# Changing a minibinder against a Nevskiaceae STAS domain protein

The target is a STAS domain-containing protein from Nevskiaceae.

Target sequence: MTAKTQLTGELTQQRVPELLTQIGTLAAATEIDLSGVTRTDSAGLALLLEISRRSHHRPVRFVRAPEQLRALAQFFGIAALLRLT

Starting binder: SIEDKIEELFEALREGDVDKIEEILDELEEVKKKNPQQKGKLKLLMALALIKVMKMDDKKDKKRLEKKFKKILGDDFDEYKDFIEELEEEANN

Here is the predicted structure of the unmutated complex.
């Protein structure tokens, strides 16, 4: 079982369909490292919310989120929901 | 494109322009029908937009817009609404 994983590159509308095919693996992780994410848009943020929804009973920890991602999460009012502290 | 419509939606949400939000939601319902291959992405983006709607102060506007979201999200609407409400309670503690 994968306990820790990392997302790298763009977390954007173009990439969301590919990542959705992996959603079960992502939601099964205990931790997802976001330090390699280079750009995020609203679709990418929505994907993180879906990961949180699927792992609600044992929430995935999102760690090392870049500032651009944190600012976008704050704009949508979900930084606390995603536990991006 | 669906991406352009979603960007317009989030701008309208930021401005609080309820009439424009409704117009865009009607367009997105048509996009959903014509692009079933994108319904997963649309569902995620609509769930994110629903967070903004559920935080609106005006109960009449909120209820009006939630009806549109329910038409687009179908059976998933109640699941997303319940999840968002539950998470907001946890986040506020």

All structures and binding changes here are a computer model's predictions, not experimental observations.

1. What do L44N, I51L, L87M and A91M do to the starting binder? Predicted affinity falls, so the starting design remains the reference, the best design so far. In it, the binder's L44 rests against the target's L20, L47 and E50, I51 meets L49 and I78, and L87 meets L81, while A91 only grazes the target. The mutant cannot be placed reliably. A polar asparagine may suit the leucines around position 44 poorly, but it is not tested alone.

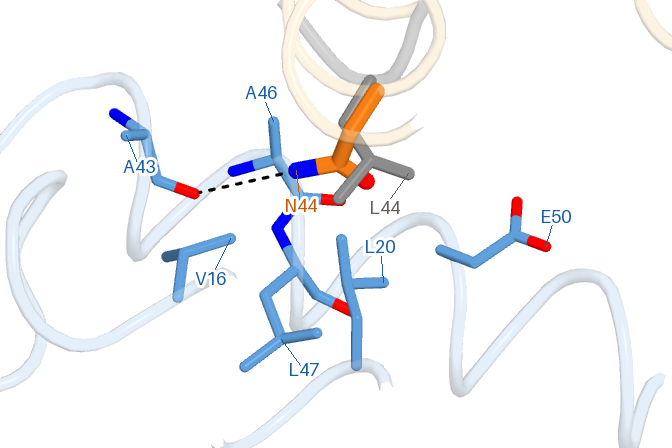
L44N beside the target's L20, L47 and E50, with the old side chain in gray, the new one in orange and target residues in blue. These views use one predicted model apiece and draw its polar contacts as dashes; the text goes by what most predictions agree on, which may be fewer bonds.

2. How does the binder respond to E3Q, L9F, L44F and F83L? It becomes a much poorer predicted binder, with no dependable docked position. The changes put a bulky ring at 44 and remove the one at 83, which lies along the target's L49, S52, R53 and H56. Either could spoil the fit, though the changes at E3, beside the target's Q13, and L9, off the interface, cannot be excluded.

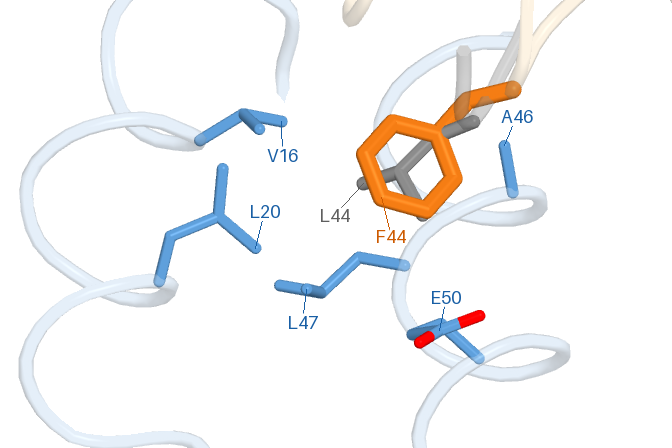
L44F with the target's L20, A46, L47 and E50.

3. What about E3T, F10V and L48H? The set is predicted to be very damaging, and the binding geometry is again uncertain. In the reference, the binder's F10 and L48 both touch the target's F76, and L48 also reaches S42, A46 and I78. Shrinking one and making the other polar plausibly strips cover from this largely hydrophobic patch.

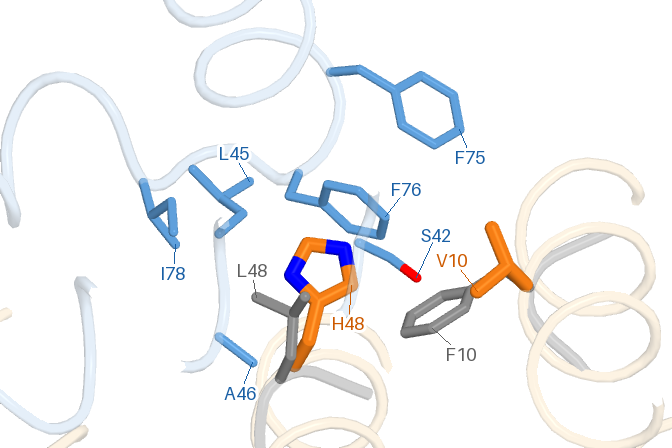
L48H and F10V laid onto the earlier design's pose, near the target's S42, A46, F76 and I78.

4. Where do D4E, K41L and K52L lead? Predicted affinity rises, and this mutant becomes the reference. The binder's K41 only brushed the target's Q13 and L20, whereas leucine settles against V16. L52 keeps the contact with the target's F76 but gives up the lysine's hydrogen bond to the F75 backbone. Position 4 stays off the interface. Replacing charges beside nonpolar surface probably helps, although the credit cannot be divided.

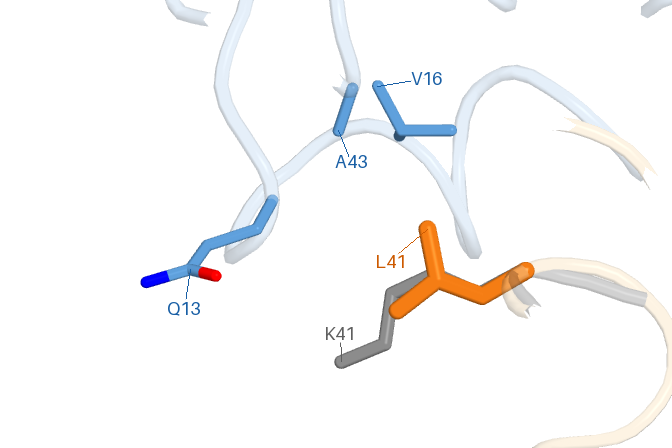
K41L with the target's Q13, V16 and A43.

5. Does E86L alone make a difference? It is predicted to be tolerated, leaving binding about the same, and is not kept. Neither side chain makes lasting contact with the target here, so the added hydrophobic surface seems to have nothing to cover.

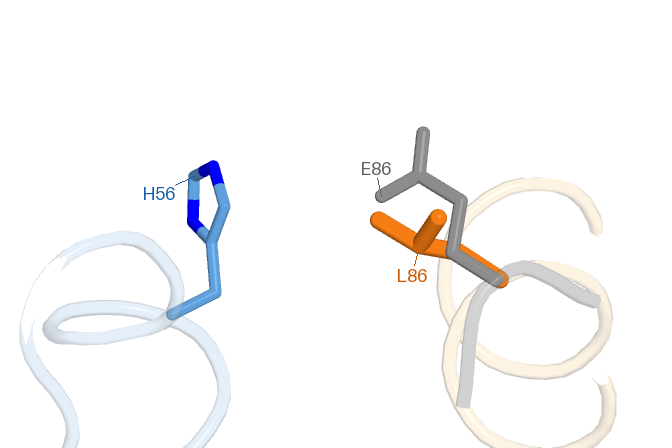
E86L near the target's H56.

6. What happens with L44F and Y80F together? The pair is computed to be strongly unfavorable. The binder's F44 still touches the target's L20 and E50 but loses A46 and L47, and the binder's L48 also leaves A46, suggesting that the ring holds the helices apart. Without its hydroxyl, residue 80 loses its hydrogen bond to the target's E50, and it no longer lies against R53.

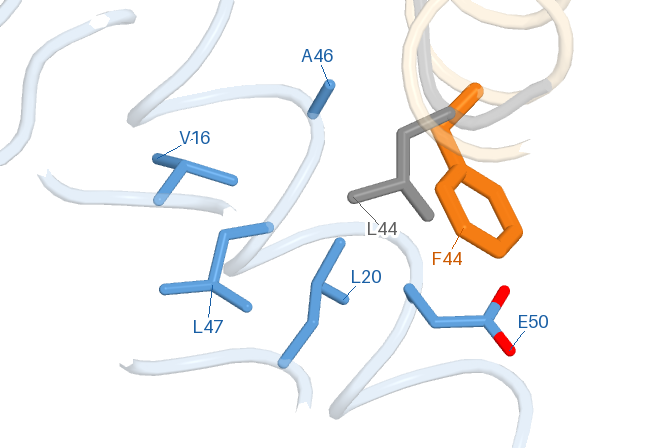
L44F among the target's L20, A46, L47 and E50.

7. How do E3L, L48I and L52F fare? The mutant is predicted to bind worse. Positions 3 and 52 keep their target partners, Q13 and F76. Isoleucine at 48, however, touches the target's L45 and A46 while losing S42, F76 and I78, and the binder's I51 slips off L49. Branching close to the backbone may keep isoleucine from spanning the patch.

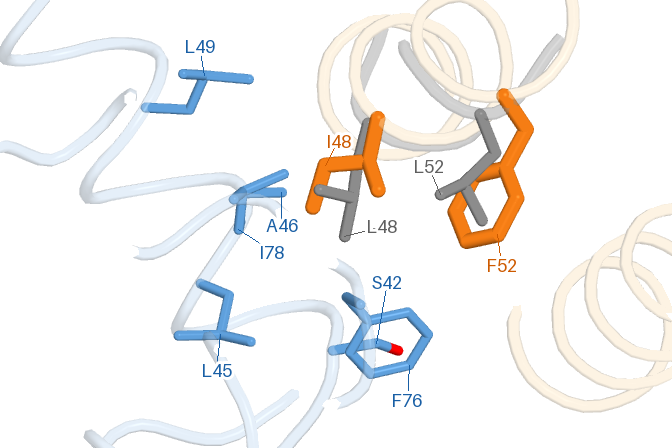
L48I and L52F with the target's S42, L45, A46, F76 and I78.

8. What comes of L45G with A91V? Predicted affinity falls sharply. The binder's L45 covered the target's S42 and A43, while glycine merely skims A46. Glycine also tends to destabilize helices, which may matter in the middle of helix 3. V91 gains contact with the target's A80 and L81, but that does not rescue the pair.

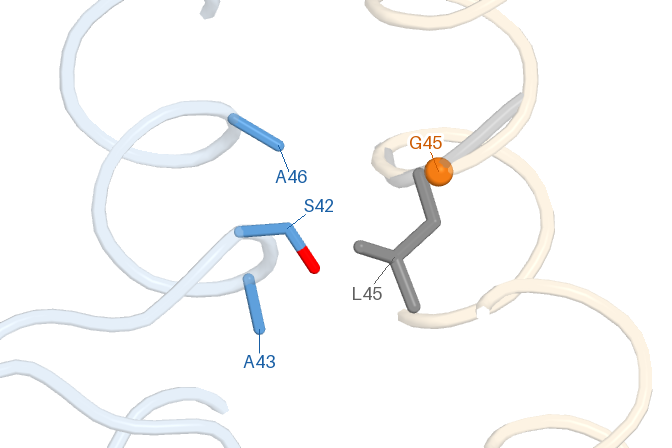
L45G opposite the target's S42, A43 and A46.

9. And L48F by itself? This change is computed to be favorable and joins the reference. The ring keeps the leucine's target partners, S42, A46, F76 and I78, and adds L45 and L49. Elsewhere, the binder's I6 gains the target's Q13 and L41 gains P17, while I51 loses I78 and F83 loses L49. The gain belongs to this one change, probably because a broad, flat side chain fills the hydrophobic patch more completely.

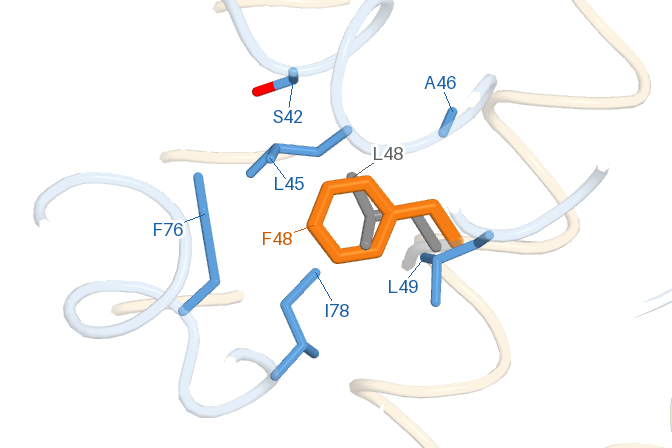
L48F with the target's S42, L45, A46, L49, F76 and I78.

10. What does Y80K do on its own? The mutant is a far poorer predicted binder. Tyrosine hydrogen-bonds to the target's E50 and lies against R53. Lysine forms a salt bridge with E50, but brings its positive charge close to R53, and the binder's E3 loses a hydrogen bond to the target's Q14. The salt bridge apparently cannot pay for the lost ring contact and the nearby like charge.

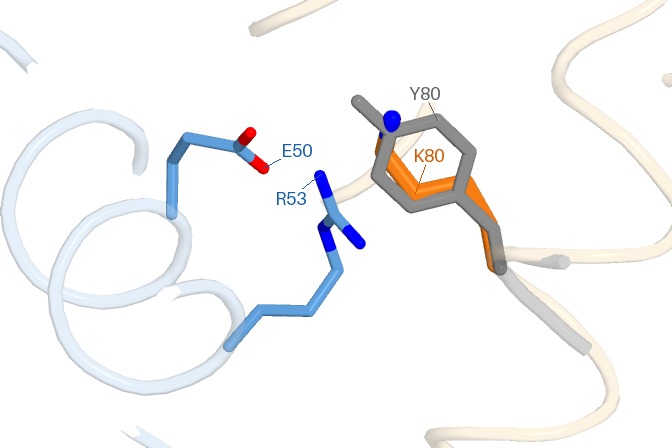
Y80K beside the target's E50 and R53.

11. What is the effect of L41R, L44R and L45A? They are predicted to be highly damaging, and the model finds no convincing complex. These binder leucines cover a stretch of the target that includes V16, P17, L20, A43 and L47. Long, charged arginines are likely poor partners for that surface, and alanine offers it little.

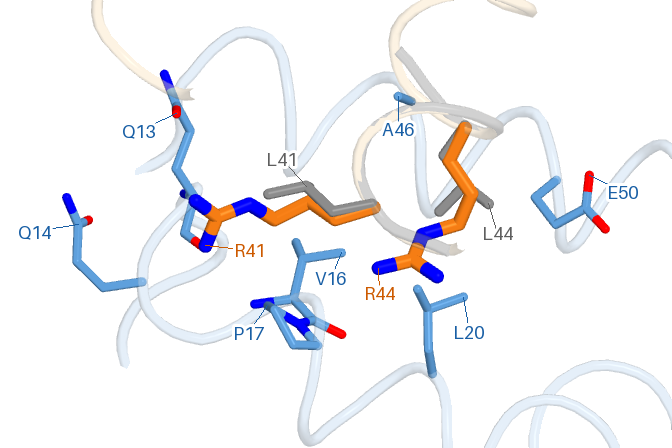
L44R and L41R laid onto the earlier design's pose, near the target's V16, P17, L20 and E50.

12. How do L41K, F48P, E79L and E86Q turn out? Binding is predicted to be much worse, with the binder's placement unresolved. Proline removes the central ring and probably disrupts helix 3, and lysine restores a charge beside the target's V16. The other changes replace binder glutamates that, in this reference, form a salt bridge with the target's R53 (E79) and a hydrogen bond with H56 (E86).

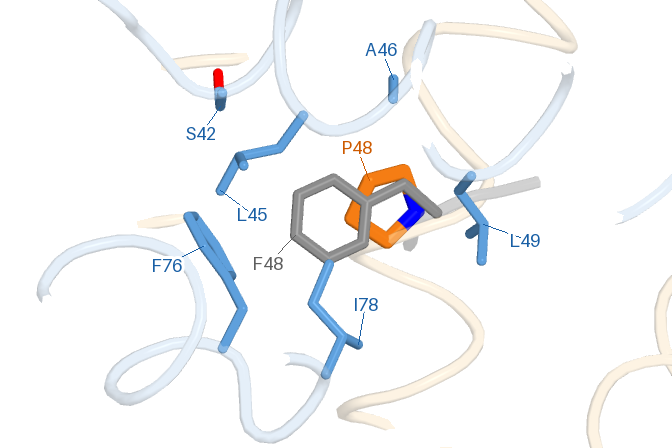
F48P with the target's L45, A46, L49, F76 and I78.

13. What follows from R14K and L45V? The pair is predicted to be advantageous, and both enter the reference. The binder's K14 does what arginine did, touching the target's F75 and hydrogen-bonding to its backbone. V45 leaves S42 and A43 and only brushes A46. The binder's L41 also loses the target's P17, and Y80 loses its hydrogen bond to E50. These contacts do not explain the improvement.

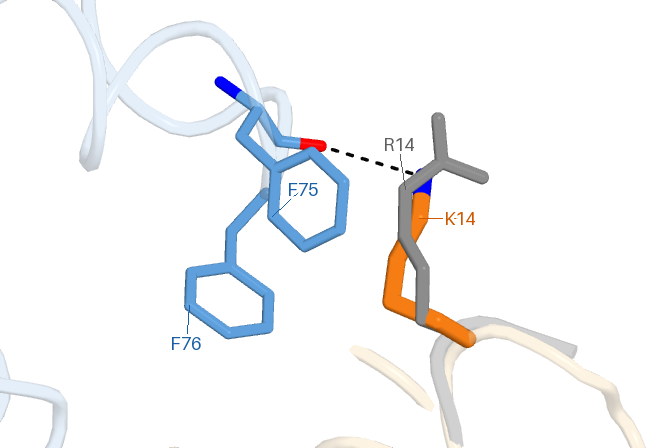
R14K beside the target's F75 and F76.

14. What about I51L with Y80T? The result is a poorer predicted binder. Residue 51 trades the target's L49 for L81, and the short threonine loses tyrosine's contact with R53. The binder's V45 gains the target's A43, but K14 loses its hydrogen bond to F75. Since Y80 was no longer bonded to E50, any cost at this position more likely comes from losing its ring.

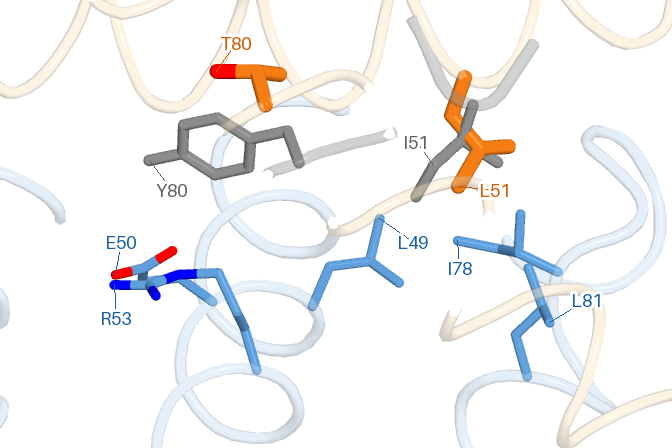
I51L and Y80T with the target's L49, R53 and L81.

15. Do F10L, L41I and E79N shift the prediction? Predicted affinity drops steeply. The binder's L10 keeps the target's F76 but loses S42, N79 lacks the salt bridge to R53, and F48 comes away from S42 and L45. There are gains too: I41 and V45 reach the target's A43, I51 reaches L81, and Y80 regains its bond to E50. The losses, including those around the central ring, seem to matter more.

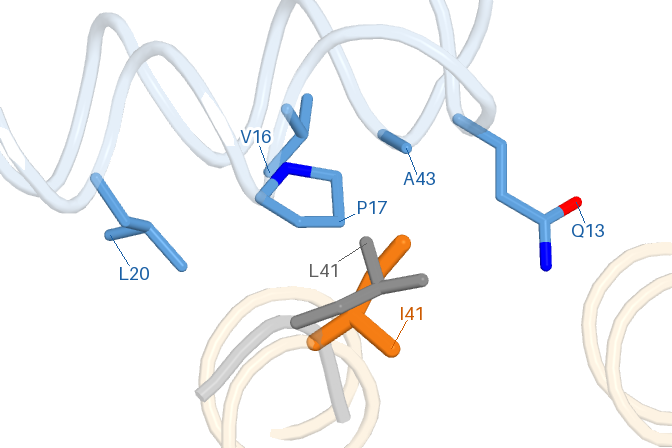
L41I with the target's Q13, V16 and A43.

16. How do F10Y and F48M compare with the reference? They are computed to be very unfavorable. The binder's Y10 keeps the target's S42 and F76, M48 retains all the ring's partners except S42, and K14 loses its hydrogen bond to F75. Such modest shifts hardly account for so large a fall. Flexible methionine may fill the patch less snugly, or the added hydroxyl may be awkward to accommodate.

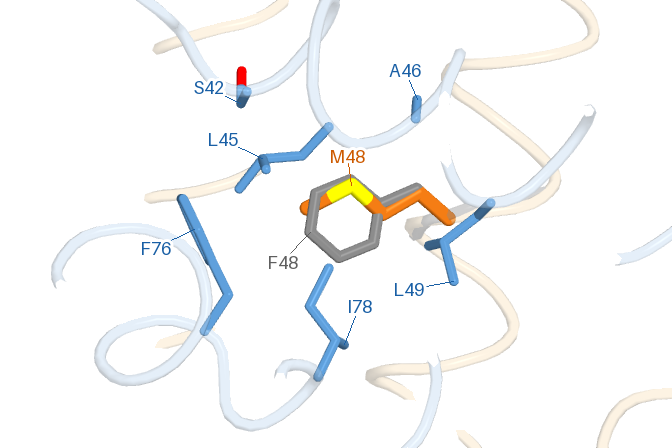
F48M with the target's S42, L45, A46, L49, F76 and I78.

17. What do E7K, L44V, A47K and I51L bring? The mutant is predicted to bind better and becomes the reference. The binder's K47 forms a salt bridge with the target's E50 where alanine made no lasting contact, although it too sits near R53. Unlike Y80K, this adds a charge without sacrificing a ring. V44 keeps the target's A46 and E50 while releasing L20 and L47, and L51 spans L49 and L81. The binder's V45 gains A43, E86 hydrogen-bonds to H56, and K7 stays off the interface. No single change can be credited, and I51L's presence in earlier losing mutants shows how hard it is to judge one member of a group.

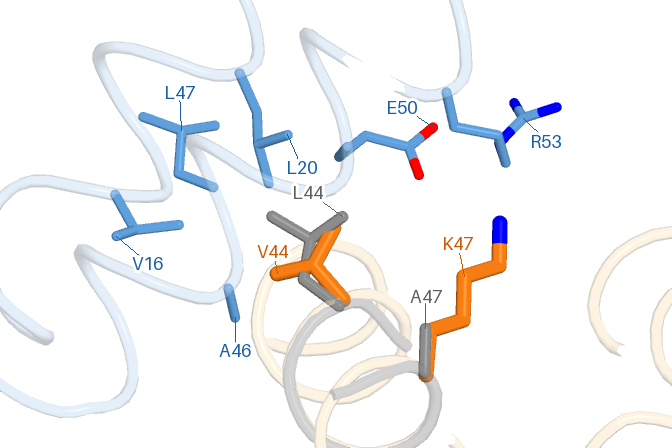
L44V and A47K with the target's L20, A46, L47, E50 and R53.

18. What happens with V44L, F48L and Y80T? The combination is predicted to be severely damaging. The binder's L44 recovers the target's L20 and L47, but L48 holds only S42 and A46, and T80 leaves R53. Helix 1 gains contacts with the target's Q13 and F76, while hydrogen bonds to Q14, F75 and H56 disappear. The result fits the earlier signs that the rings at 48 and 80 matter.

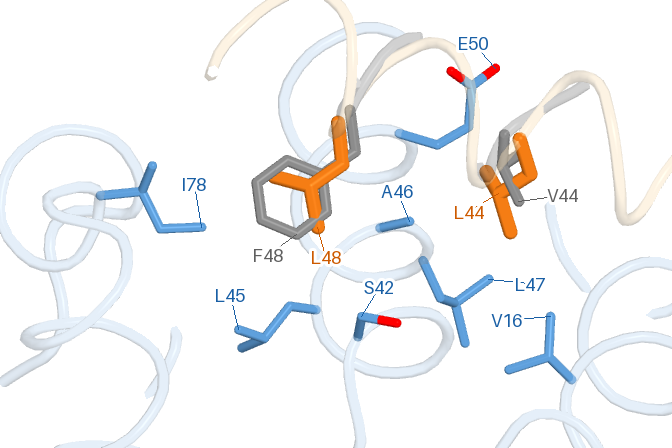
F48L and V44L with the target's S42, L45, A46, L47 and I78.

The best design overall is mutant 17, a far better predicted binder than the start, with a confidently modelled interface. It carries D4E, E7K, R14K, K41L, L44V, L45V, A47K, L48F, I51L and K52L.

Final binder: SIEEKIKELFEALKEGDVDKIEEILDELEEVKKKNPQQKGLLKVVMKFALLLVMKMDDKKDKKRLEKKFKKILGDDFDEYKDFIEELEEEANN

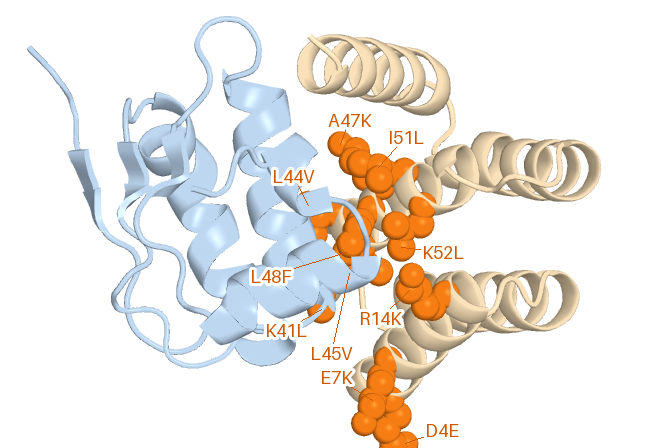
The final complex, with the target in pale blue, the binder in pale orange and side chains that differ from the start as orange spheres.

The predictions favor a hydrophobic face on the binder's helix 3, centered on phenylalanine at 48. That ring covers the target's S42, L45, A46, L49, F76 and I78, and it is the only improvement isolated by a single change. Around it, with evidence only from grouped changes, they favor leucines at 41, 51 and 52, facing the target's V16, L49 and L81, and F76 respectively, and compact valines at 44 and 45. The binder's F10 adds cover for F76.

At the rim, the favored design keeps Y80 against the target's R53, F83 along S52, R53 and H56, and L87 on L81. Its polar contacts pair the binder's K47 with E50, K14 and K55 with the backbones of F75 and G77, E3 with Q14, and E86 with H56.

The predictions disfavor Y80K, and every other mutant that replaces Y80, F10 or F48 also fares worse. With the caution due to grouped changes, they argue against charge at 41, bulky or polar residues at 44, and glycine or proline within helix 3. An added contact or salt bridge is not enough when it costs an aromatic ring that already fits.